Interviewer: The target is a PadR family transcriptional regulator from a Candidatus Bathyarchaeota archaeon.

Target sequence: MGDAVWNSISQSFKDGLLELIILRLVNDGPSQTAKKSELTKQLAKKAGIWLSEFQVLVILKRLEKHGMLKRIPNSQIFGITAHGKEEIYDRVSQMERFIGYVKEGSP

Starting minibinder sequence: SSAARSLLRRLSRIQEFIRHNPFFSRNRPAVARKLSKLIRAIENGQLSEEGIREVSRLLRQFAREPEESARILRRIIRS

The two are predicted to dock like this:
């Protein structure tokens, strides 16, 4: 019972962290853009996260659907939007708050 | 019991945080549902004192995963 709950929370947290890392990598790229193939390499190199290019594309398309990224037409290059930049800040803050709640509640 | 009430307060805060935080958006309904089941079990006295301690221990172990993941993000931000 407890293991299933914590595994679910952990997976949800990791999914959110992955989105945040991708947004940050795009924002830090040249002209605040990044190629899908380069993001795949950066995730492995900088974060130790091993995803296929298809898995990265699925995430990029989801972030675009929610208005945080925009694909440059006829390319695999994604740029960050103003909303995406705001989300980086807000999500870093919320991540830190969650970590604090979990730690502070431990006797 | 005091331990059960303390655990319920922590779980309720975590559940509320997950429900309202876009950081958890993809899996919110499933996570909230599982957490509600655990909360109800504790409220209804369905866990022993040993069970309460085990859930509390698992929460402490879980806290280490978000910290490690956050260190990765902070390292990327620093660079």
């Amino acid at each position: 019972m407890g293991d299933a709950v914590w595994n679910s929370i952990s997976q949800s947290f990791k999914d959110g962290l992955l989105e945040l890392i991708i947004l940050r990598l795009v924002n830090d790229g040249p002209s605040q853009t990044a190629k899908k193939s380069e993001l795949t390499k950066q995730l492995a190199k900088k974060a130790g996260i091993w995803l296929s290019e298809f898995q990265v594309l699925v995430i990029l398309k989801r972030l675009e659907k929610h208005g945080m990224l925009k694909r440059i037409p006829n390319s695999q290059i994604f740029g960050i939007t103003a909303h995406g930049k705001e989300e980086i800040y807000d999500r870093v803050s919320q991540m830190e708050r969650f970590i604090g709640y979990v730690k502070e509640g431990s006797p | 019991s005091s331990a059960a009430r303390s655990l319920l307060r922590r779980l309720s805060r975590i559940q509320e945080f997950i429900r309202h935080n876009p950081f958890f958006s993809r899996n919110r309904p499933a996570v909230a549902r599982k957490l509600s089941k655990l909360i109800r079990a504790i409220e209804n006295g369905q866990l022993s004192e040993e069970g309460i301690r085990e859930v509390s221990r698992l929460l402490r172990q879980f806290a280490r995963e978000p910290e490690e993941s956050a260190r990765i993000l902070r390292r990327i931000i620093r660079s």

Designer: All structures and binding outcomes here are predictions, with no measurements behind them.

Interviewer: Can you tell me whether I18M with L59I improves or worsens binding?

Designer: It greatly worsens predicted binding, so the starting design remains the incumbent. Binder I18 rests against target I9, and binder L59 against target W6 and V102. The mutant cannot be placed reliably. Both mutations stay hydrophobic, so shape may matter, but their effects are inseparable.

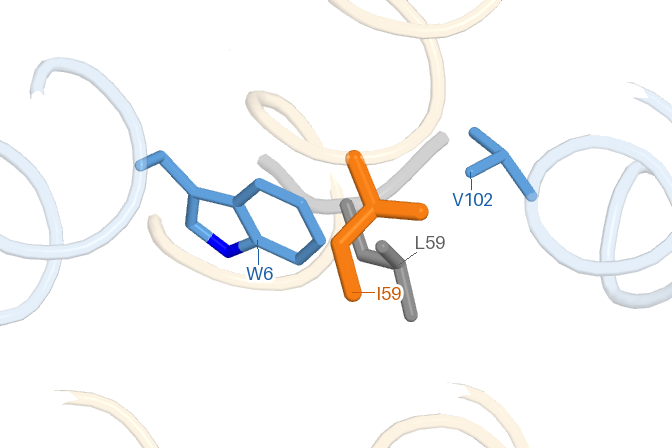
L59I beside target W6 and V102, with the old side chain gray, the new one orange and target residues blue. Dashes in these pictures mark polar contacts in a single prediction; only those that persist from model to model count as bonds in the text.

Interviewer: How does L58K affect recognition of the target?

Designer: Predicted recognition improves, making this the incumbent. In the binder's third helix, leucine touches target G2 and W6, whereas lysine forms a salt bridge with target D3. Pairing with that nearby acid probably helps. Binder F62 also gains contact with target W6.

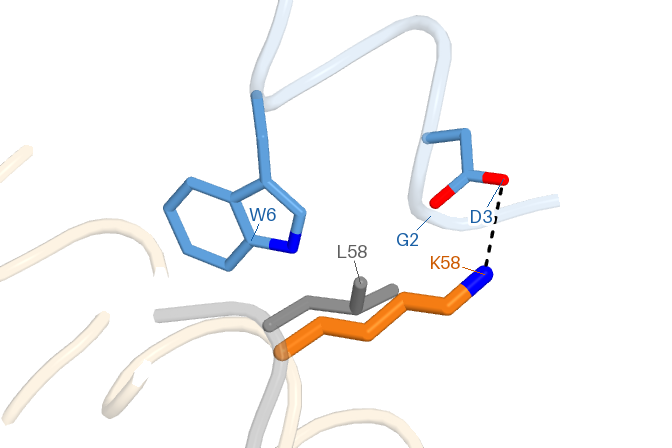
L58K with target G2, D3 and W6.

Interviewer: What's the binding outcome of R26K with E67R?

Designer: A large predicted reduction, and we discard it. Binder loop residue R26 lies near the similarly charged target R62, while binder E67 forms a salt bridge with target K103. Reversing that charge could hurt, but the mutant's placement is too uncertain to show how.

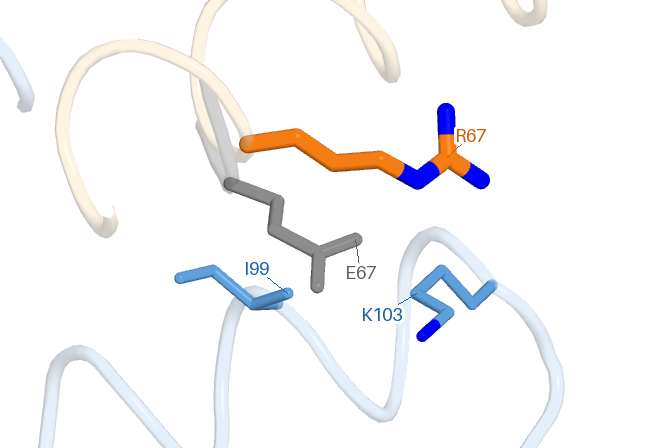
E67R with target I99 and K103.

Interviewer: Does E67R alone gain or lose affinity?

Designer: It loses predicted affinity, though less severely, and is dropped. Glutamate touches target I99 and pairs with target K103. Arginine instead puts a positive charge beside that lysine, probably turning attraction into repulsion.

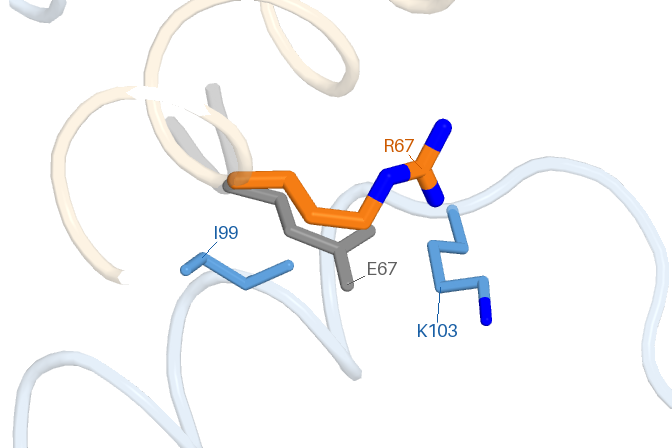
E67R alongside target I99 and K103.

Interviewer: Does F23N with F24I improve or worsen binding?

Designer: It worsens it sharply in the prediction, so the incumbent stays. These binder loop rings cover a largely hydrophobic target patch: F23 meets F13, G16, L17, L20 and M95, and F24 meets S12, F13 and F98. No dependable complex emerges. Small, polar asparagine seems ill suited there, though isoleucine may contribute.

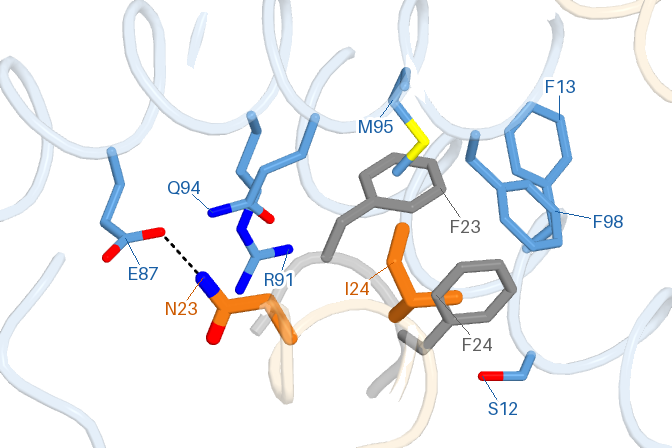
F23N and F24I with target S12, F13, R91, Q94, M95 and F98.

Interviewer: What do F17E, L38M and R71E together do for recognition?

Designer: Recognition is predicted to improve, and all three carry forward. In the first helix, F17 lies against target Q94, R97, F98 and Y101. Glutamate keeps the aromatic neighbours and forms a salt bridge with R97. In the second helix, methionine extends the contact from target M1 to G2 and V5. Binder position 71 has no lasting contact either way. The charge pairing and wider packing are both plausible contributors.

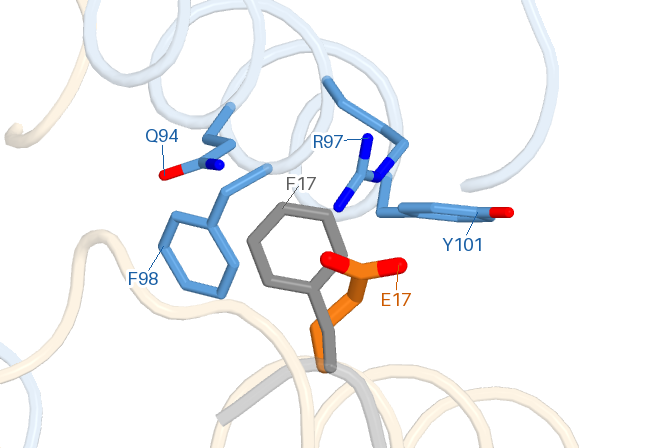
F17E with target Q94, R97, F98 and Y101.

Interviewer: What's the outcome of F23G with R26K?

Designer: A steep reduction in predicted binding, so neither is kept. Glycine only grazes the target surface around G16, L17 and M95 that the ring covers. Neither residue at binder position 26 holds a contact in this comparison. Lost ring packing is the likelier cause, although it isn't isolated.

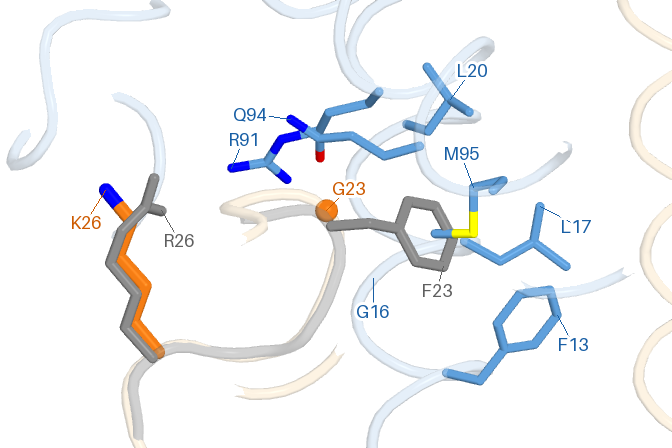
F23G and R26K with target F13, G16, L17, L20 and M95.

Interviewer: Tell me whether I14L gains or loses affinity.

Designer: Neither; predicted affinity is about the same, and I14 stays. This first-helix side chain trades target V102 for target F98, apparently exchanging one hydrophobic contact for a comparable one.

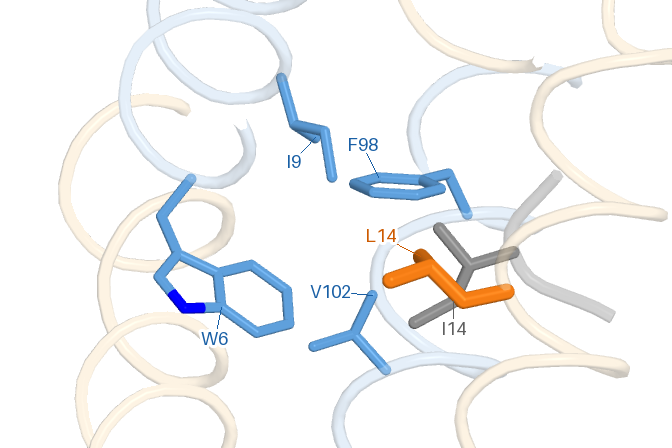
I14L with target W6, I9, F98 and V102.

Interviewer: Does H20R with I77V improve or worsen binding?

Designer: It worsens predicted binding and is set aside. Binder position 20 has no persistent target contact before or after, and both isoleucine and valine at 77 touch target R24. The contacts don't explain this loss.

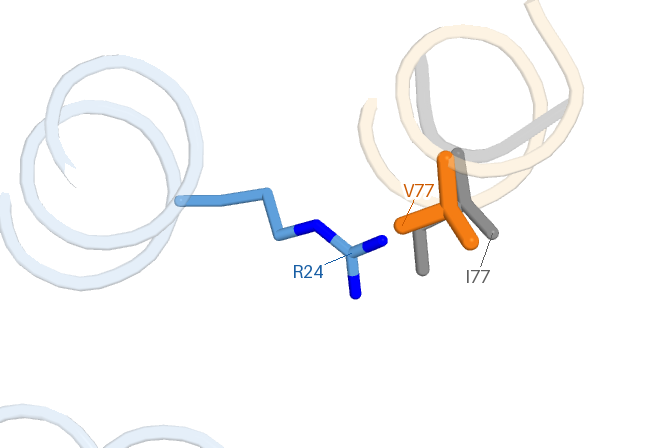
I77V with target R24.

Interviewer: Help me understand the effect of A63W with R74K on recognition.

Designer: Predicted recognition suffers badly, leaving the incumbent in place. In the binder's third helix, A63 sits against target V102, and R74 pairs with target E96. The mutant has no trustworthy placement. Tryptophan may be too bulky, or lysine may pair less well.

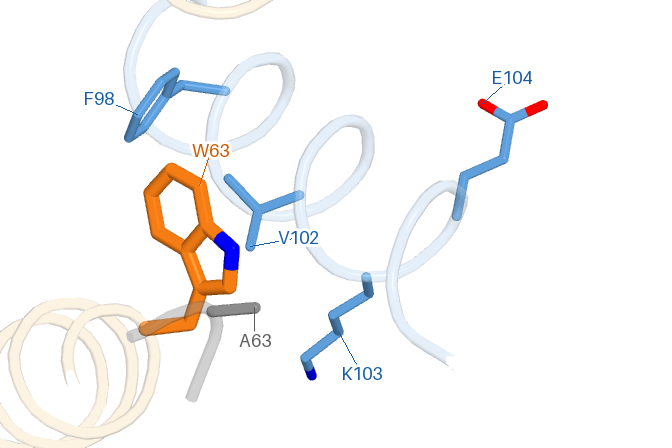
A63W with target F98, V102, K103 and E104.

Interviewer: What's the outcome of combining R10E, F23G and I72R?

Designer: A large drop in predicted binding, and none is retained. In the incumbent, R10 hydrogen-bonds to the backbone of target V102, F23 covers its hydrophobic patch, and I72 touches target A47. Glutamate cannot donate that bond, glycine removes the ring, and arginine adds charge beside a nonpolar residue. With the mutant's position unresolved, any could contribute.

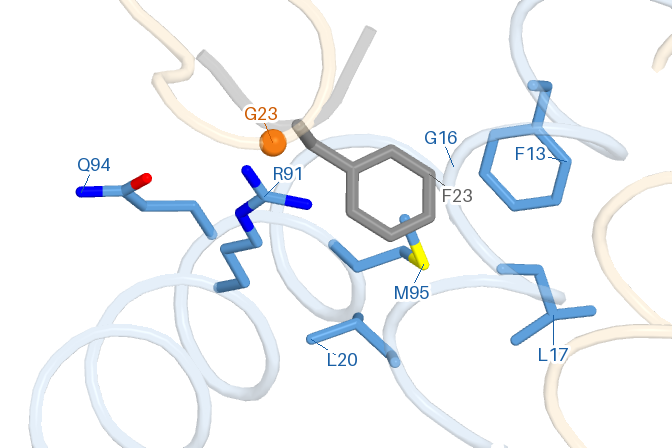
F23G with target F13, G16, L17, L20 and M95.

Interviewer: Does R10L with I72V gain or lose affinity?

Designer: Neither; expected affinity hardly moves, so the incumbent stands. Leucine gives up the bond to target V102 and rests against target G105, while valine still reaches target A47. That hydrogen bond therefore seems replaceable.

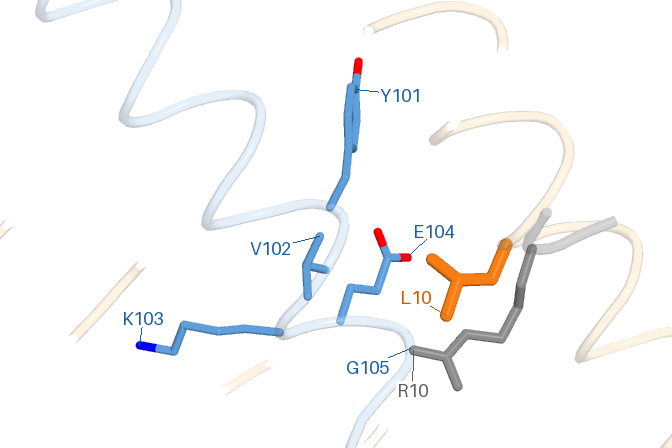
R10L with target Y101, V102, K103, E104 and G105.

Interviewer: Does A30K with V31T improve or worsen binding?

Designer: It improves predicted binding and becomes the incumbent. In the second helix, threonine keeps valine's contacts with target S8 and I9 and adds hydrogen bonds to target S8 and S12, although binder K34 loses its bond to S8. Position 30 stays free of lasting contacts. A hydroxyl on a valine-like shape plausibly suits those serines, but K30 could help indirectly.

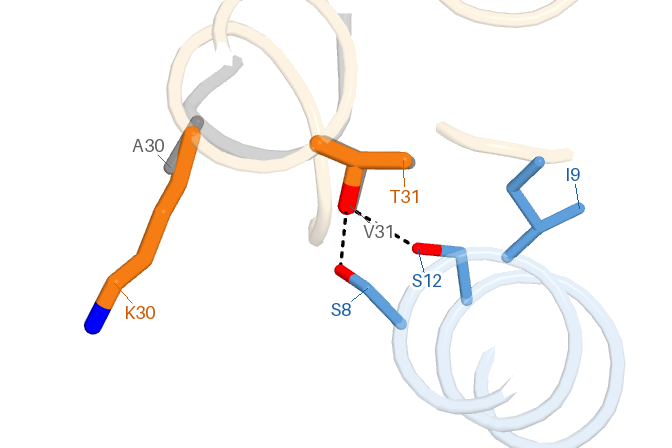
V31T and A30K with target S8, I9 and S12.

Interviewer: How does F23G with I77G affect recognition?

Designer: It suffers greatly in the prediction, and we discard the pair. Glycine at 23 again only skims the target patch. At 77, a backbone hydrogen bond replaces packing against target R24. Every mutant lacking the F23 ring fares much worse, which suggests it is an anchor, though each carries other mutations.

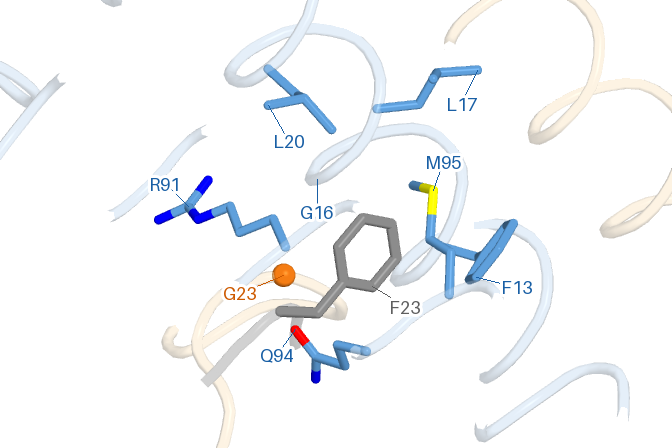
F23G among target F13, G16, L17, L20 and M95.

Interviewer: What's the binding outcome of F24L with P66A?

Designer: A predicted improvement, and both carry forward. Leucine keeps target F13 and F98 but loses S12, while alanine keeps F13 but loses F98. Position 24 apparently needn't be aromatic. The contacts don't explain the gain; replacing proline may steady the binder's third helix, but that is an inference.

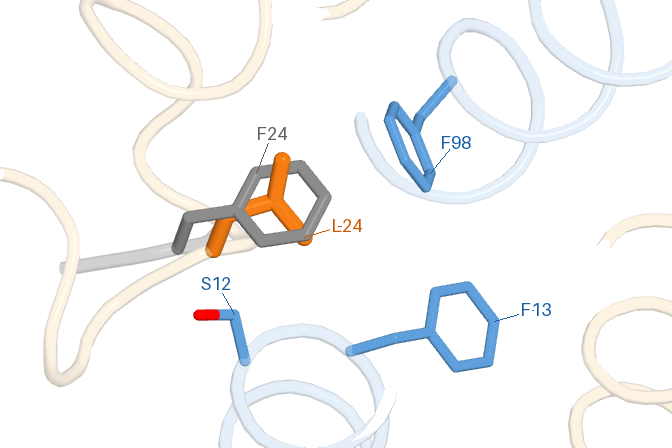
F24L with target S12, F13 and F98.

Interviewer: Does R13Y gain or lose affinity?

Designer: Neither; computed affinity is essentially unchanged, and R13 stays. Both side chains touch target Y101, but tyrosine gives up the salt bridge to target E104. That pairing may add little, or the ring may compensate.

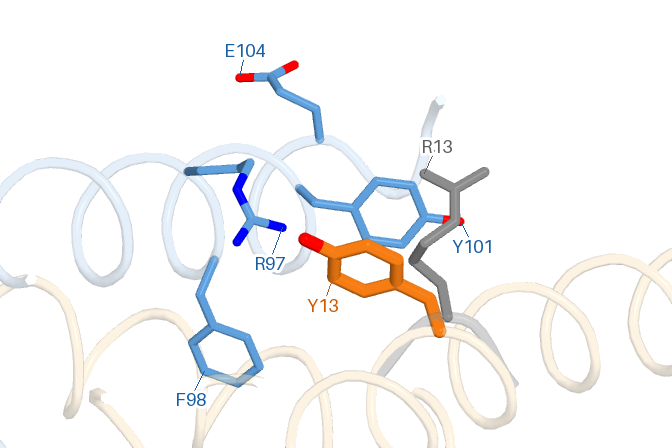
R13Y with target R97, F98, Y101 and E104.

Interviewer: Which design comes out best overall?

Designer: The one carrying F17E, F24L, A30K, V31T, L38M, L58K, P66A and R71E. It is predicted to bind far better than the start, with a confidently modelled interface.

Final sequence: SSAARSLLRRLSRIQEEIRHNPFLSRNRPKTARKLSKMIRAIENGQLSEEGIREVSRKLRQFAREAEESAEILRRIIRS

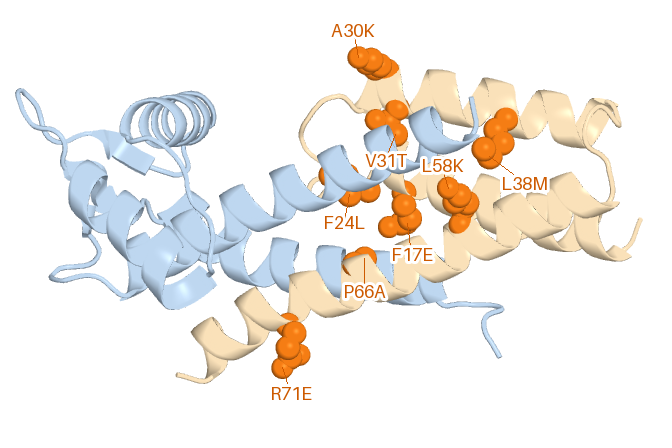
The final complex, with the target pale blue, the binder pale orange and side chains differing from the start as orange spheres.

Interviewer: What does this target want from a binder?

Designer: The predictions favor a hydrophobic centre. Binder F23 covers target F13, L17, L20 and M95, with L24 against target F13 and F98. Binder F62 spans target W6, I9, F98 and V102, and L73 meets target L17, L20, I21 and M95, though neither binder position is varied here.

Around that centre, they favor complementary polar groups: binder K58 for target D3, binder E17 for target R97, and binder T31 for target S8. Of these, only K58 is tested alone. Binder positions 10, 13, 14 and 72 tolerate some substitution.

They disfavor arginine at binder position 67, near target K103. On the weaker evidence of combined mutations, they also argue against removing the F23 ring, adding bulk at A63, or reshaping I18 and L59 together.